Mutating a nanobody against bacterial 8-oxo-dGTP diphosphatase

The site on this bacterial 8-oxo-dGTP diphosphatase posed a problem of mixed chemistry. A stretch of valine, leucine and proline lay among tyrosines and charged side chains of both signs, so a binder had to cover nonpolar surface without stranding polar groups away from water. The structures and binding effects described here all came from computation, and none was measured.

Target sequence: MNRVVRVVAAVIERDGLYLITQRRKTAVLPLLWEFPGGKVEEGETDQDAVRREVMHRLGTTVHCGRLLNFVNHPYEHYTVDLYLYECKLPEGIEPRNLAVQDFRWVKSGDFEGYSFTPADEASMSALLGEKLPPKA

Starting nanobody (VHH) sequence: EVQLVESGGGLVQPGGSLTLSCAASGFTFSNFGMAWYRQAPGKKRELVAYISTDGSTYYMKSVKGRFTISRDNAKNSVYLQMNSLRAEDTAVYYCAAYDWDSDFAYWGQGTLVTVSS

Computed backbone of the complex, before any changes:
Amino acid sequence: MNRVVRVVAAVIERDGLYLITQRRKTAVLPLLWEFPGGKVEEGETDQDAVRREVMHRLGTTVHCGRLLNFVNHPYEHYTVDLYLYECKLPEGIEPRNLAVQDFRWVKSGDFEGYSFTPADEASMSALLGEKLPPKA
Amino acid sequence: EVQLVESGGGLVQPGGSLTLSCAASGFTFSNFGMAWYRQAPGKKRELVAYISTDGSTYYMKSVKGRFTISRDNAKNSVYLQMNSLRAEDTAVYYCAAYDWDSDFAYWGQGTLVTVSS
């Protein structure tokens, strides 16, 4: 079985920190960390999916910008095509935990202290190597 | 009903070894990905190792090279061989089974590993 699922995620940076979310204890890949996101639904643009998923999980809108990275990652029952978009929160808005196990604002240098999903981990190798501050 | 029962925990000296076992029942074992998680005192539960239905493995960075996950589909069991144990490996270790079709994870009750000098 090799069904491909298109997934989008928001890379939200604020003051040198990145917003990461933890998958719920009852979901597959439980308690692993990921950038907030989800599946793109039929008839939906990537940007609309990013905004919908961030609103669902964190109760806020985002300004969705450019594509930062793409990874194809096979799992046992489907393959994920993961698209990471650069995003910003509106000024003065704080995320709320509406549908995740936890969320944190984390420096990129501290990411190795978190267990990310395999797809996000693969994407982060390229992202951290290319997007890390030069003097972090 | 799905059941996961961990065993093999105990007290061990730094540098020592333990093998954890997880016996599974109530589902078709060969169709589920299996994982070990751990939760140290005062810490959040974290993934240690994962083994897919086809035998592909994943390890957290701090245990890679020291721990080995394996499965025996004939015995409906998953194992964690832990070598070169350190004090930081002290935790309750949980077996988990991934049901990809229902997007649900099942958990065992845990087995305590204490690494103490």

Residues were numbered sequentially along each chain, with no antibody scheme. Each round mutated the best design so far, called the reference, and was compared with it.

1. Binder tryptophan 100 to serine and phenylalanine 104 to leucine, both in CDR3, gave a predicted affinity far below that of the starting reference. Trp100 had rested against target Val28, Leu29 and the run from Tyr75 to Tyr78, with a hydrogen bond to Glu76, while Phe104 had lain against target Thr26. The variant could not be placed reliably on the target. Loss of the broad indole ring seemed the likelier cause, although the two mutations were not separated. Neither was kept.

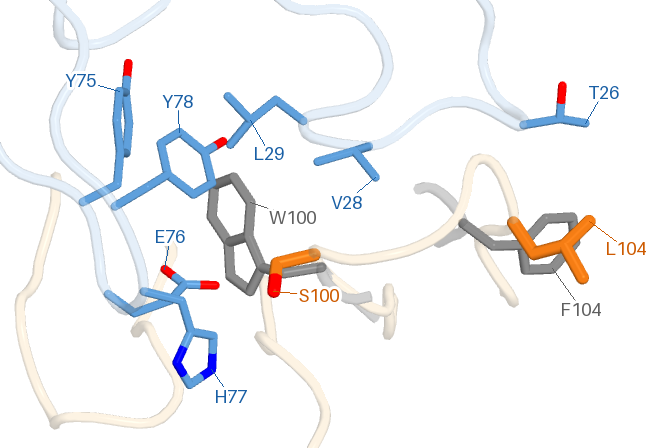
Tryptophan 100 to serine and phenylalanine 104 to leucine, with old side chains gray, new ones orange, and target residues including Thr26, Val28 and Glu76 blue. Throughout, dashed lines are the polar contacts of just the one model drawn; the text goes by what most predictions agree on, which may be fewer bonds.

2. With binder phenylalanine 104 to arginine, binding was expected to increase relative to the reference. The phenyl ring had packed against target Thr26, whereas the arginine only grazed Thr26, Ala27 and Val28. Binder Thr53 also lost a hydrogen bond to target Glu76, so the contacts did not explain the gain. Possibly this position suited a readily hydrated side chain better than an aromatic one. The variant became the reference.

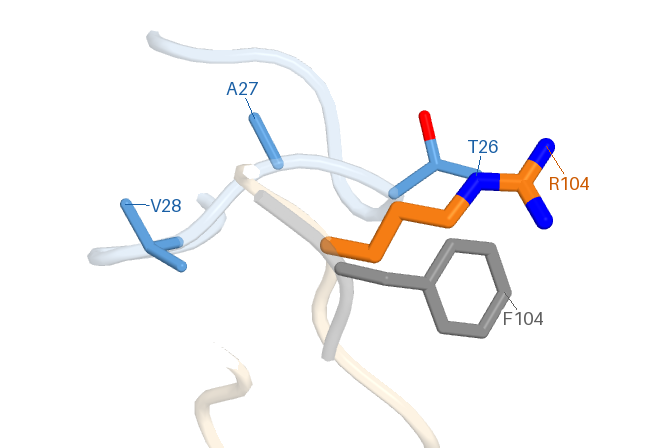
Phenylalanine 104 to arginine, beside target Thr26, Ala27 and Val28.

3. After serine 52 to lysine in CDR2 and aspartate 101 to glutamate in CDR3, the binder showed a predicted gain in affinity. Lys52 kept the serine's packing against target Glu76 and added a hydrogen bond to the backbone of target Pro74. Asp101 had brushed target His77, and Glu101 found no lasting partner. The lysine's longer reach offered a plausible explanation, though this round alone could not assign the credit. Both mutations were carried forward.

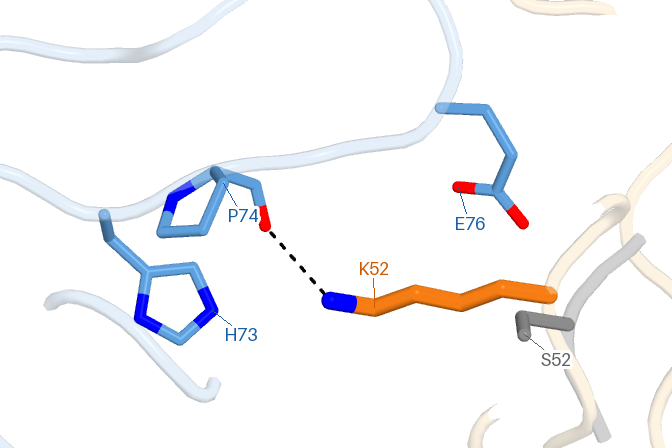
Serine 52 to lysine, with target His73, Pro74 and Glu76.

4. For binder tryptophan 100 to lysine with alanine 105 to valine, computed affinity was far lower than the reference's. Trp100 had bridged the target segments around Val28 and Glu76. Ala105, also in CDR3, had made a main-chain hydrogen bond with target Thr26 and sat against Pro30. No dependable bound arrangement emerged. Lysine lacks the flat face of an indole, and a branched valine might have crowded the backbone pairing, so either could have been responsible. The reference was unchanged.

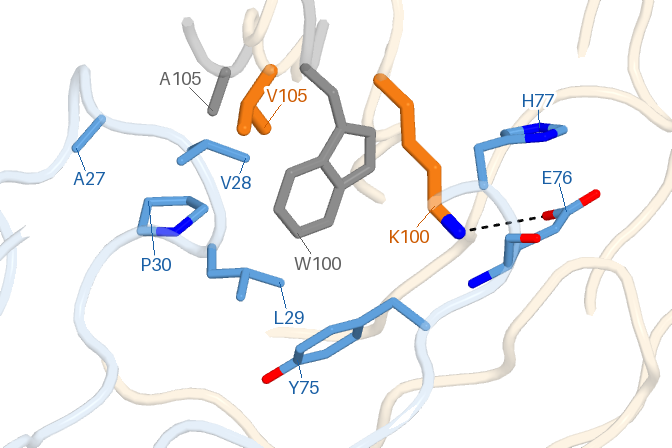
Tryptophan 100 to lysine and alanine 105 to valine, with target Ala27 to Pro30 and Tyr75 to His77.

5. Once binder lysine 52 was returned to serine, binding was expected to decrease. The serine still touched target Glu76, but the hydrogen bond to the Pro74 backbone was gone. Elsewhere, binder Thr53 gained a backbone hydrogen bond to target Glu76, and binder Tyr98 lost its packing against target Val28. Because Glu101 remained in the binder, this round showed that the lysine had been useful in this setting. Lys52 stayed.

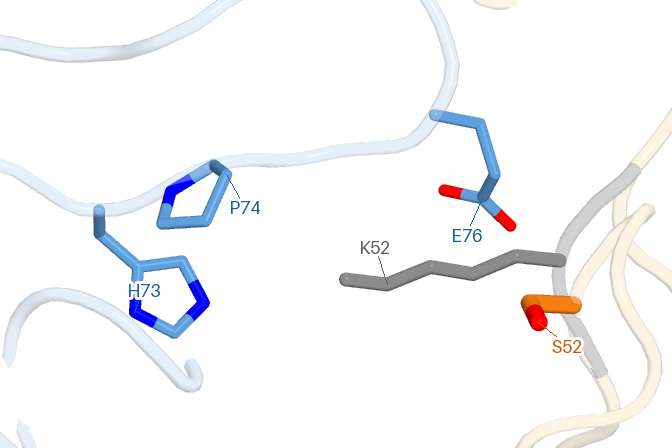
Lysine 52 to serine, near target His73, Pro74 and Glu76.

6. After glutamate 101 to aspartate, the binder showed parity with the reference in predicted affinity. The shorter acid formed a hydrogen bond to target His77, where the glutamate had made no persistent contact. An exposed hydrogen bond often just replaces one to water, which may be why it brought no benefit. Together with round 5, this pointed to Lys52 as the source of the gain in round 3. Glu101 was retained.

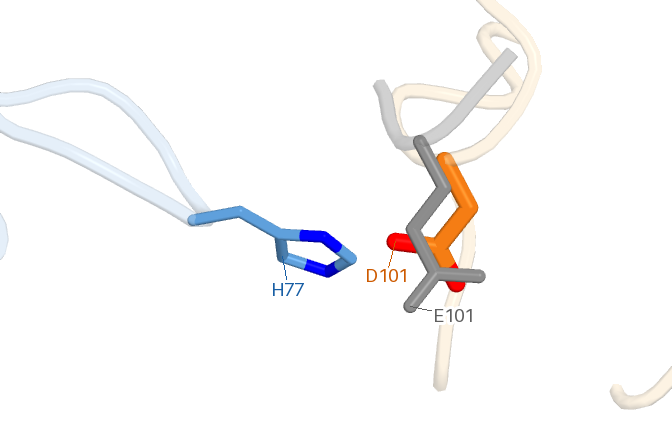
Glutamate 101 to aspartate, next to target His77.

7. The variant with binder aspartate 99 to arginine and arginine 104 to tyrosine had a much lower predicted affinity. Both CDR3 residues had been marginal to the interface, Asp99 skimming target Val28 and Arg104 skimming Thr26 to Val28. The variant yielded no trustworthy complex, and those light contacts did not explain so large a loss. Charge reversal at 99 might have disturbed the loop, or an aromatic ring at 104 might have been unfavorable. Both mutations were dropped.

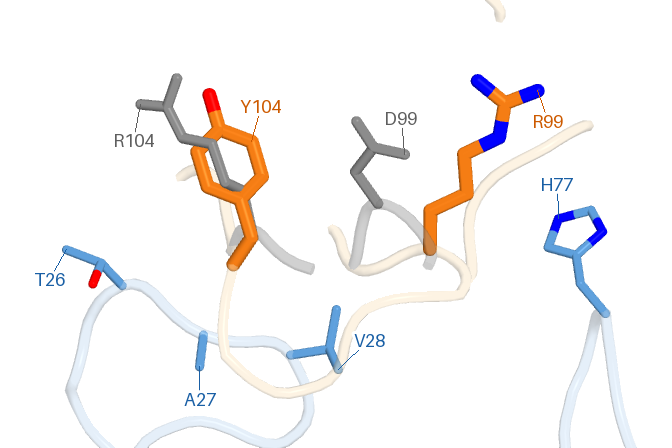
Aspartate 99 to arginine and arginine 104 to tyrosine, laid onto the earlier design's pose, with target Thr26, Ala27, Val28 and His77.

8. With binder tyrosine 98 to isoleucine and tryptophan 100 to tyrosine, binding was expected to fall sharply. Tyr98 had covered target Val28, Leu29 and Pro30, and Trp100 had extended that CDR3 cover across to target Tyr75 through Tyr78. The variant's position on the target was uncertain. Keeping one residue hydrophobic and the other aromatic was not enough, which suggested that size and shape mattered at one or both positions. The reference stood.

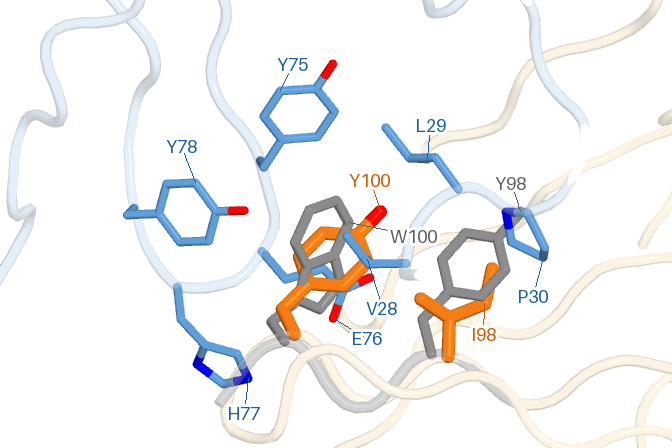
Tyrosine 98 to isoleucine and tryptophan 100 to tyrosine, with target Val28 to Pro30 and Tyr75 to Tyr78.

9. After tyrosine 98 to valine alone, the binder showed a large loss in modelled affinity. Valine reached target Val28 but no longer Leu29 or Pro30, and binder Lys52 lost its hydrogen bond to target Pro74. New contacts, from the binder's Thr53 backbone to target Glu76 and from its Asp103 to target Val28, did not compensate. The tyrosine ring apparently spanned a nonpolar stretch that a short, branched side chain could not. Tyr98 was kept.

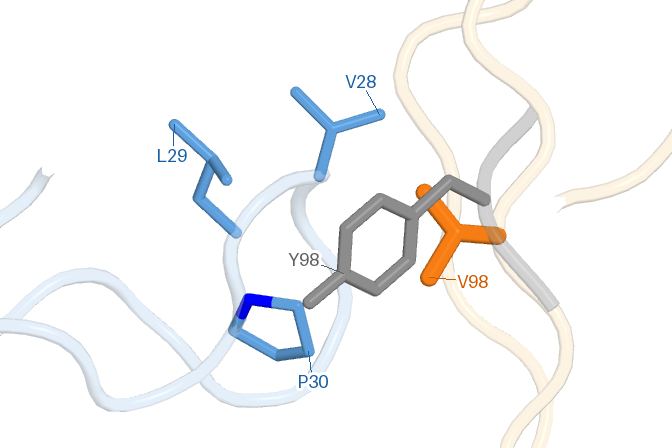
Tyrosine 98 to valine, with target Val28, Leu29 and Pro30.

10. Binder lysine 52 to serine with tyrosine 58 to arginine, both in CDR2, gave a higher predicted affinity than the reference. Position 58 traded a hydrogen bond to target Glu121 for packing against target Pro118. Ser52 again touched target Glu76 without bonding to Pro74, and binder Thr53 lost its packing against Glu76. Since the serine alone had been unfavorable in round 5, the gain was attributable to Arg58, perhaps because its long chain could lie along the proline while its charge stayed hydrated. Both mutations entered the reference.

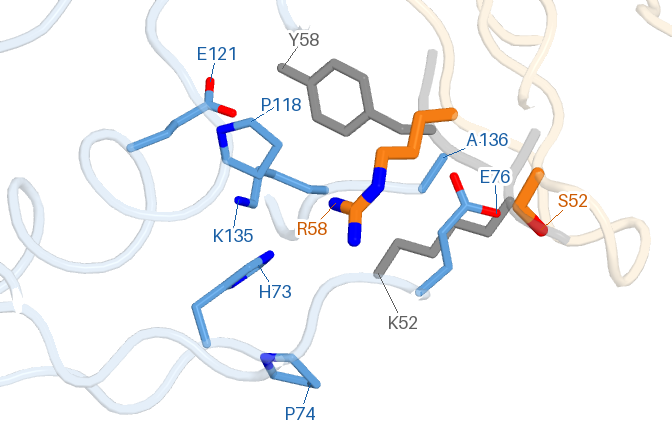
Tyrosine 58 to arginine and lysine 52 to serine, with target residues including Pro74, Glu76, Pro118 and Glu121.

11. With binder tyrosine 59 to leucine in CDR2, binding was expected to stay level. The tyrosine had only just reached target Ala136, and the leucine made no consistent contact. Binder Tyr98 lost its packing against target Val28, and binder Asp103 its hydrogen bond to that residue's backbone, at no evident cost. Position 59 appeared peripheral, and the mutation was not adopted.

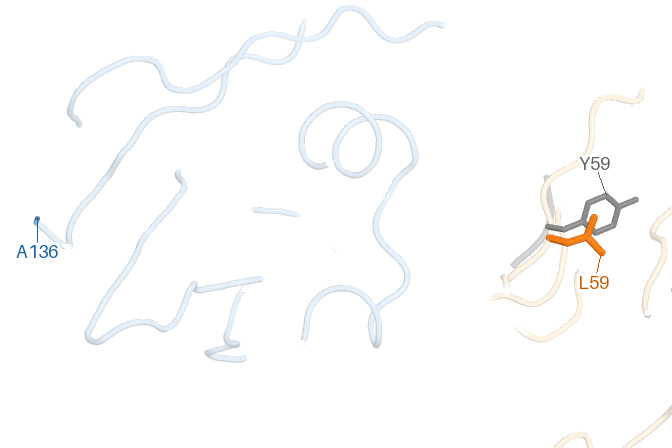
Tyrosine 59 to leucine, near target Ala136.

12. After aspartate 103 to arginine in CDR3, the binder roughly matched the reference in computed affinity. Asp103 had formed a salt bridge with target Arg23 and a hydrogen bond to the Val28 backbone. Arg103 gave up the bridge and came near the like charge of target Lys39, but bonded to Val28 through its own main chain. Binder Tyr98 also slipped off target Val28. Tolerance of a charge reversal suggested that the salt bridge contributed little overall. Asp103 remained.

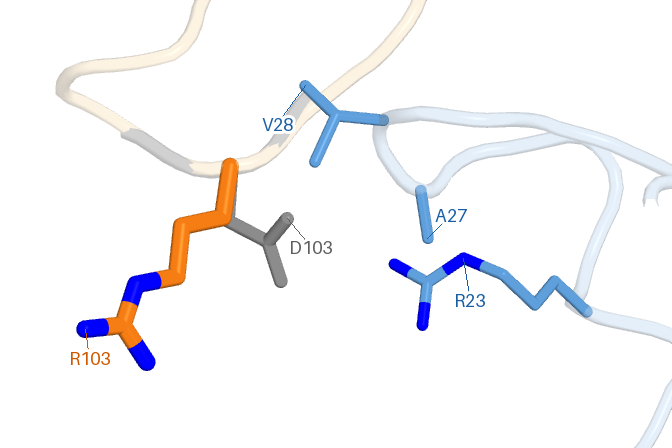
Aspartate 103 to arginine, with target Arg23, Ala27 and Val28.

13. For binder arginine 58 to methionine with arginine 104 to tyrosine, predicted affinity was lower. Met58 still lay against target Pro118, Tyr104 packed against target Thr26, and binder Lys61 gained a salt bridge with target Glu112, so the contacts did not account for the decline. Loss of the charge at 58 or the return of an aromatic ring at 104 could have caused it. Neither mutation was carried forward.

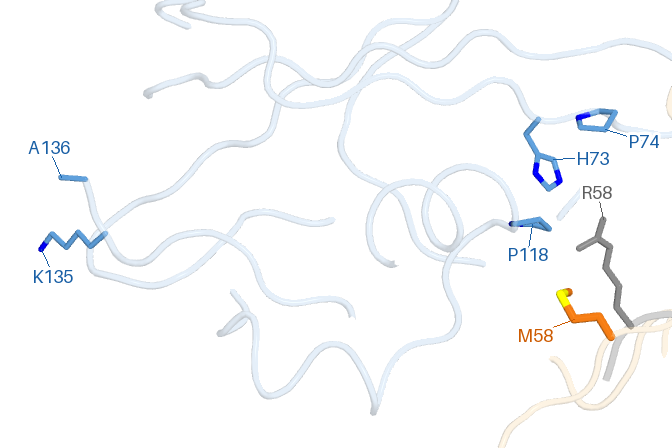
Arginine 58 to methionine, with target residues including His73, Pro74 and Pro118.

14. Once binder tyrosine 50 to arginine and threonine 53 to histidine were made in CDR2, binding was expected to weaken. Position 50 exchanged its hydrogen bond to target Glu76 for contact with target Pro118. His53 packed against Glu76 and bonded to it through the backbone, where the threonine had hardly reached it, and binder Lys61 again paired with target Glu112. Losing the tyrosine may have outweighed these additions, but the mutations were not tested apart. The reference was retained.

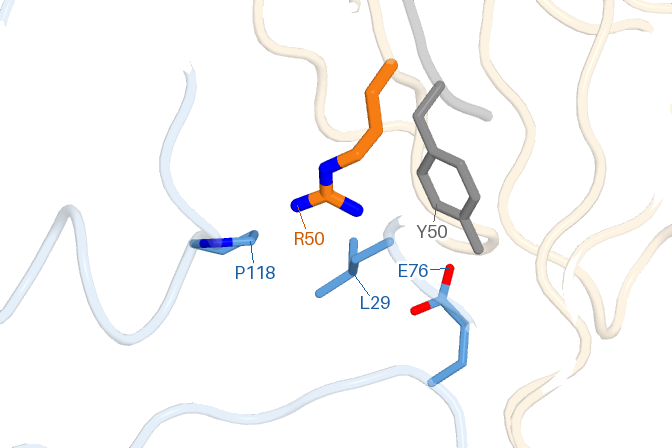
Tyrosine 50 to arginine, with target Leu29, Glu76 and Pro118.

15. After arginine 58 to histidine, the binder showed a steep loss in predicted affinity. The arginine had rested on target Pro118, while the shorter, largely neutral histidine held no stable contact. Reach toward the proline therefore seemed important. Methionine had also reached it in round 13, but the second mutation there left open whether charge was needed too. Arg58 stayed.

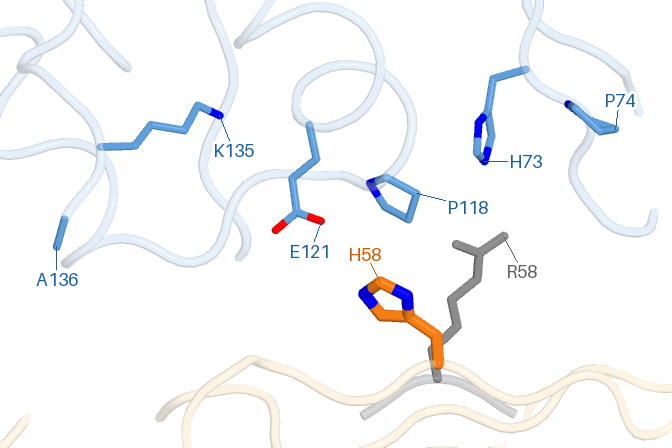
Arginine 58 to histidine, with target residues including Pro74, Pro118 and Glu121.

16. Binder arginine 104 to alanine gave a modelled affinity similar to the reference's. Alanine skimmed target Thr26, Ala27 and Val28 much as arginine had, although binder Tyr98 lost its packing against Val28. Since a methyl group served about as well, the gain in round 2 probably came from removing the phenyl ring more than from adding a charge. The binder kept Arg104.

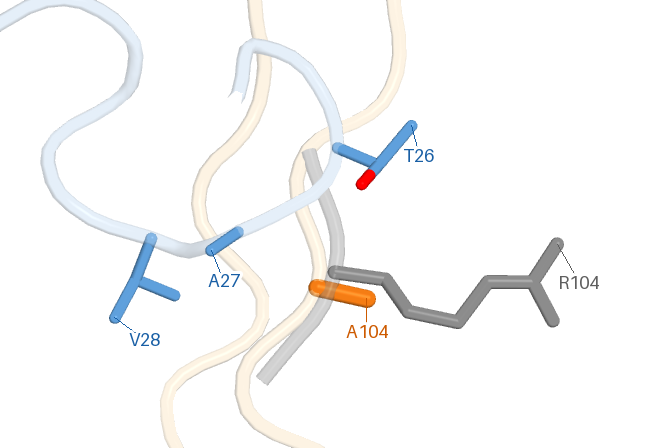
Arginine 104 to alanine, beside target Thr26, Ala27 and Val28.

17. With binder asparagine 31 to tyrosine in CDR1, binding was expected to remain level with the reference. Both side chains made only glancing contact with target His77, so the position seemed too far out for a larger ring to add useful packing. The mutation was not kept.

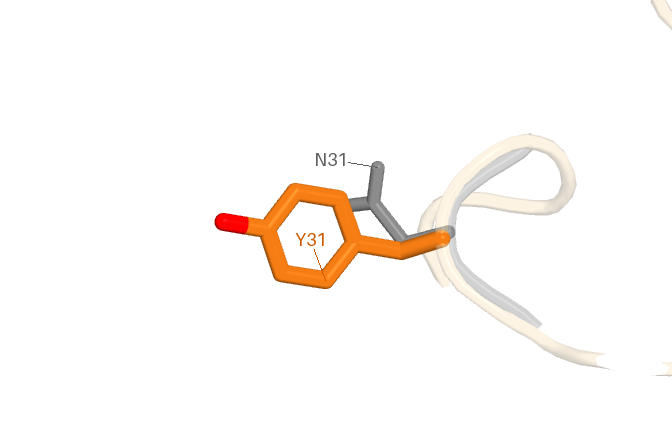
Asparagine 31 to tyrosine, with no target residue close enough to be drawn.

The best design was the one from round 10, predicted to bind far better than the start. It carried tyrosine 58 to arginine, aspartate 101 to glutamate and phenylalanine 104 to arginine, with position 52 back at its original serine.

Final sequence: EVQLVESGGGLVQPGGSLTLSCAASGFTFSNFGMAWYRQAPGKKRELVAYISTDGSTRYMKSVKGRFTISRDNAKNSVYLQMNSLRAEDTAVYYCAAYDWESDRAYWGQGTLVTVSS

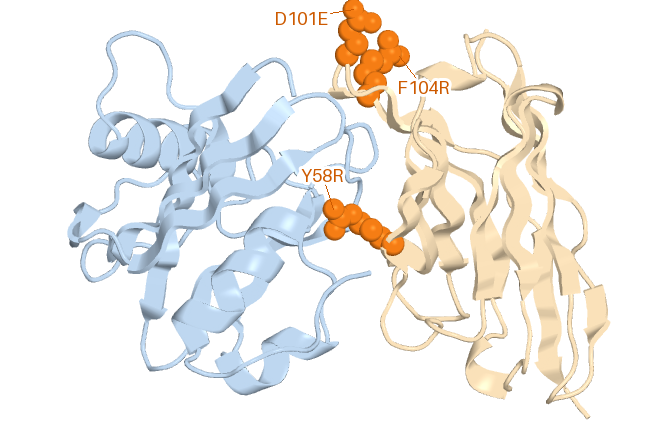
The whole final complex, with the target pale blue, the binder pale orange, and side chains that differ from the start as orange spheres.

For this target, the predictions favored large aromatic residues at the center of CDR3: binder Tyr98 over target Val28 to Pro30, and binder Trp100 between that stretch and target Tyr75 to Tyr78. The case for Tyr98 rested on a single mutation, whereas Trp100 was only replaced alongside other changes, always with a large predicted loss. Binder framework residues Tyr37, Arg45, Leu47 and Trp107 covered target Pro30 to Leu32, and binder Lys44 paired with target Asp102, though none of these was varied.

In CDR2, the predictions favored a long arginine at 58 reaching target Pro118 and, less certainly, a tyrosine at 50 bonding to target Glu76. Lysine at 52 helped alongside Tyr58 but was not tried with Arg58. Binder position 104 did best without an aromatic ring, and positions 31, 59, 101 and 103 tolerated the substitutions tried. The changes to avoid were smaller side chains at 98 or 100, histidine at 58 and, on the evidence of paired mutations only, arginine at 99 or valine at 105. An added hydrogen bond or salt bridge was not in itself a sign of better predicted binding.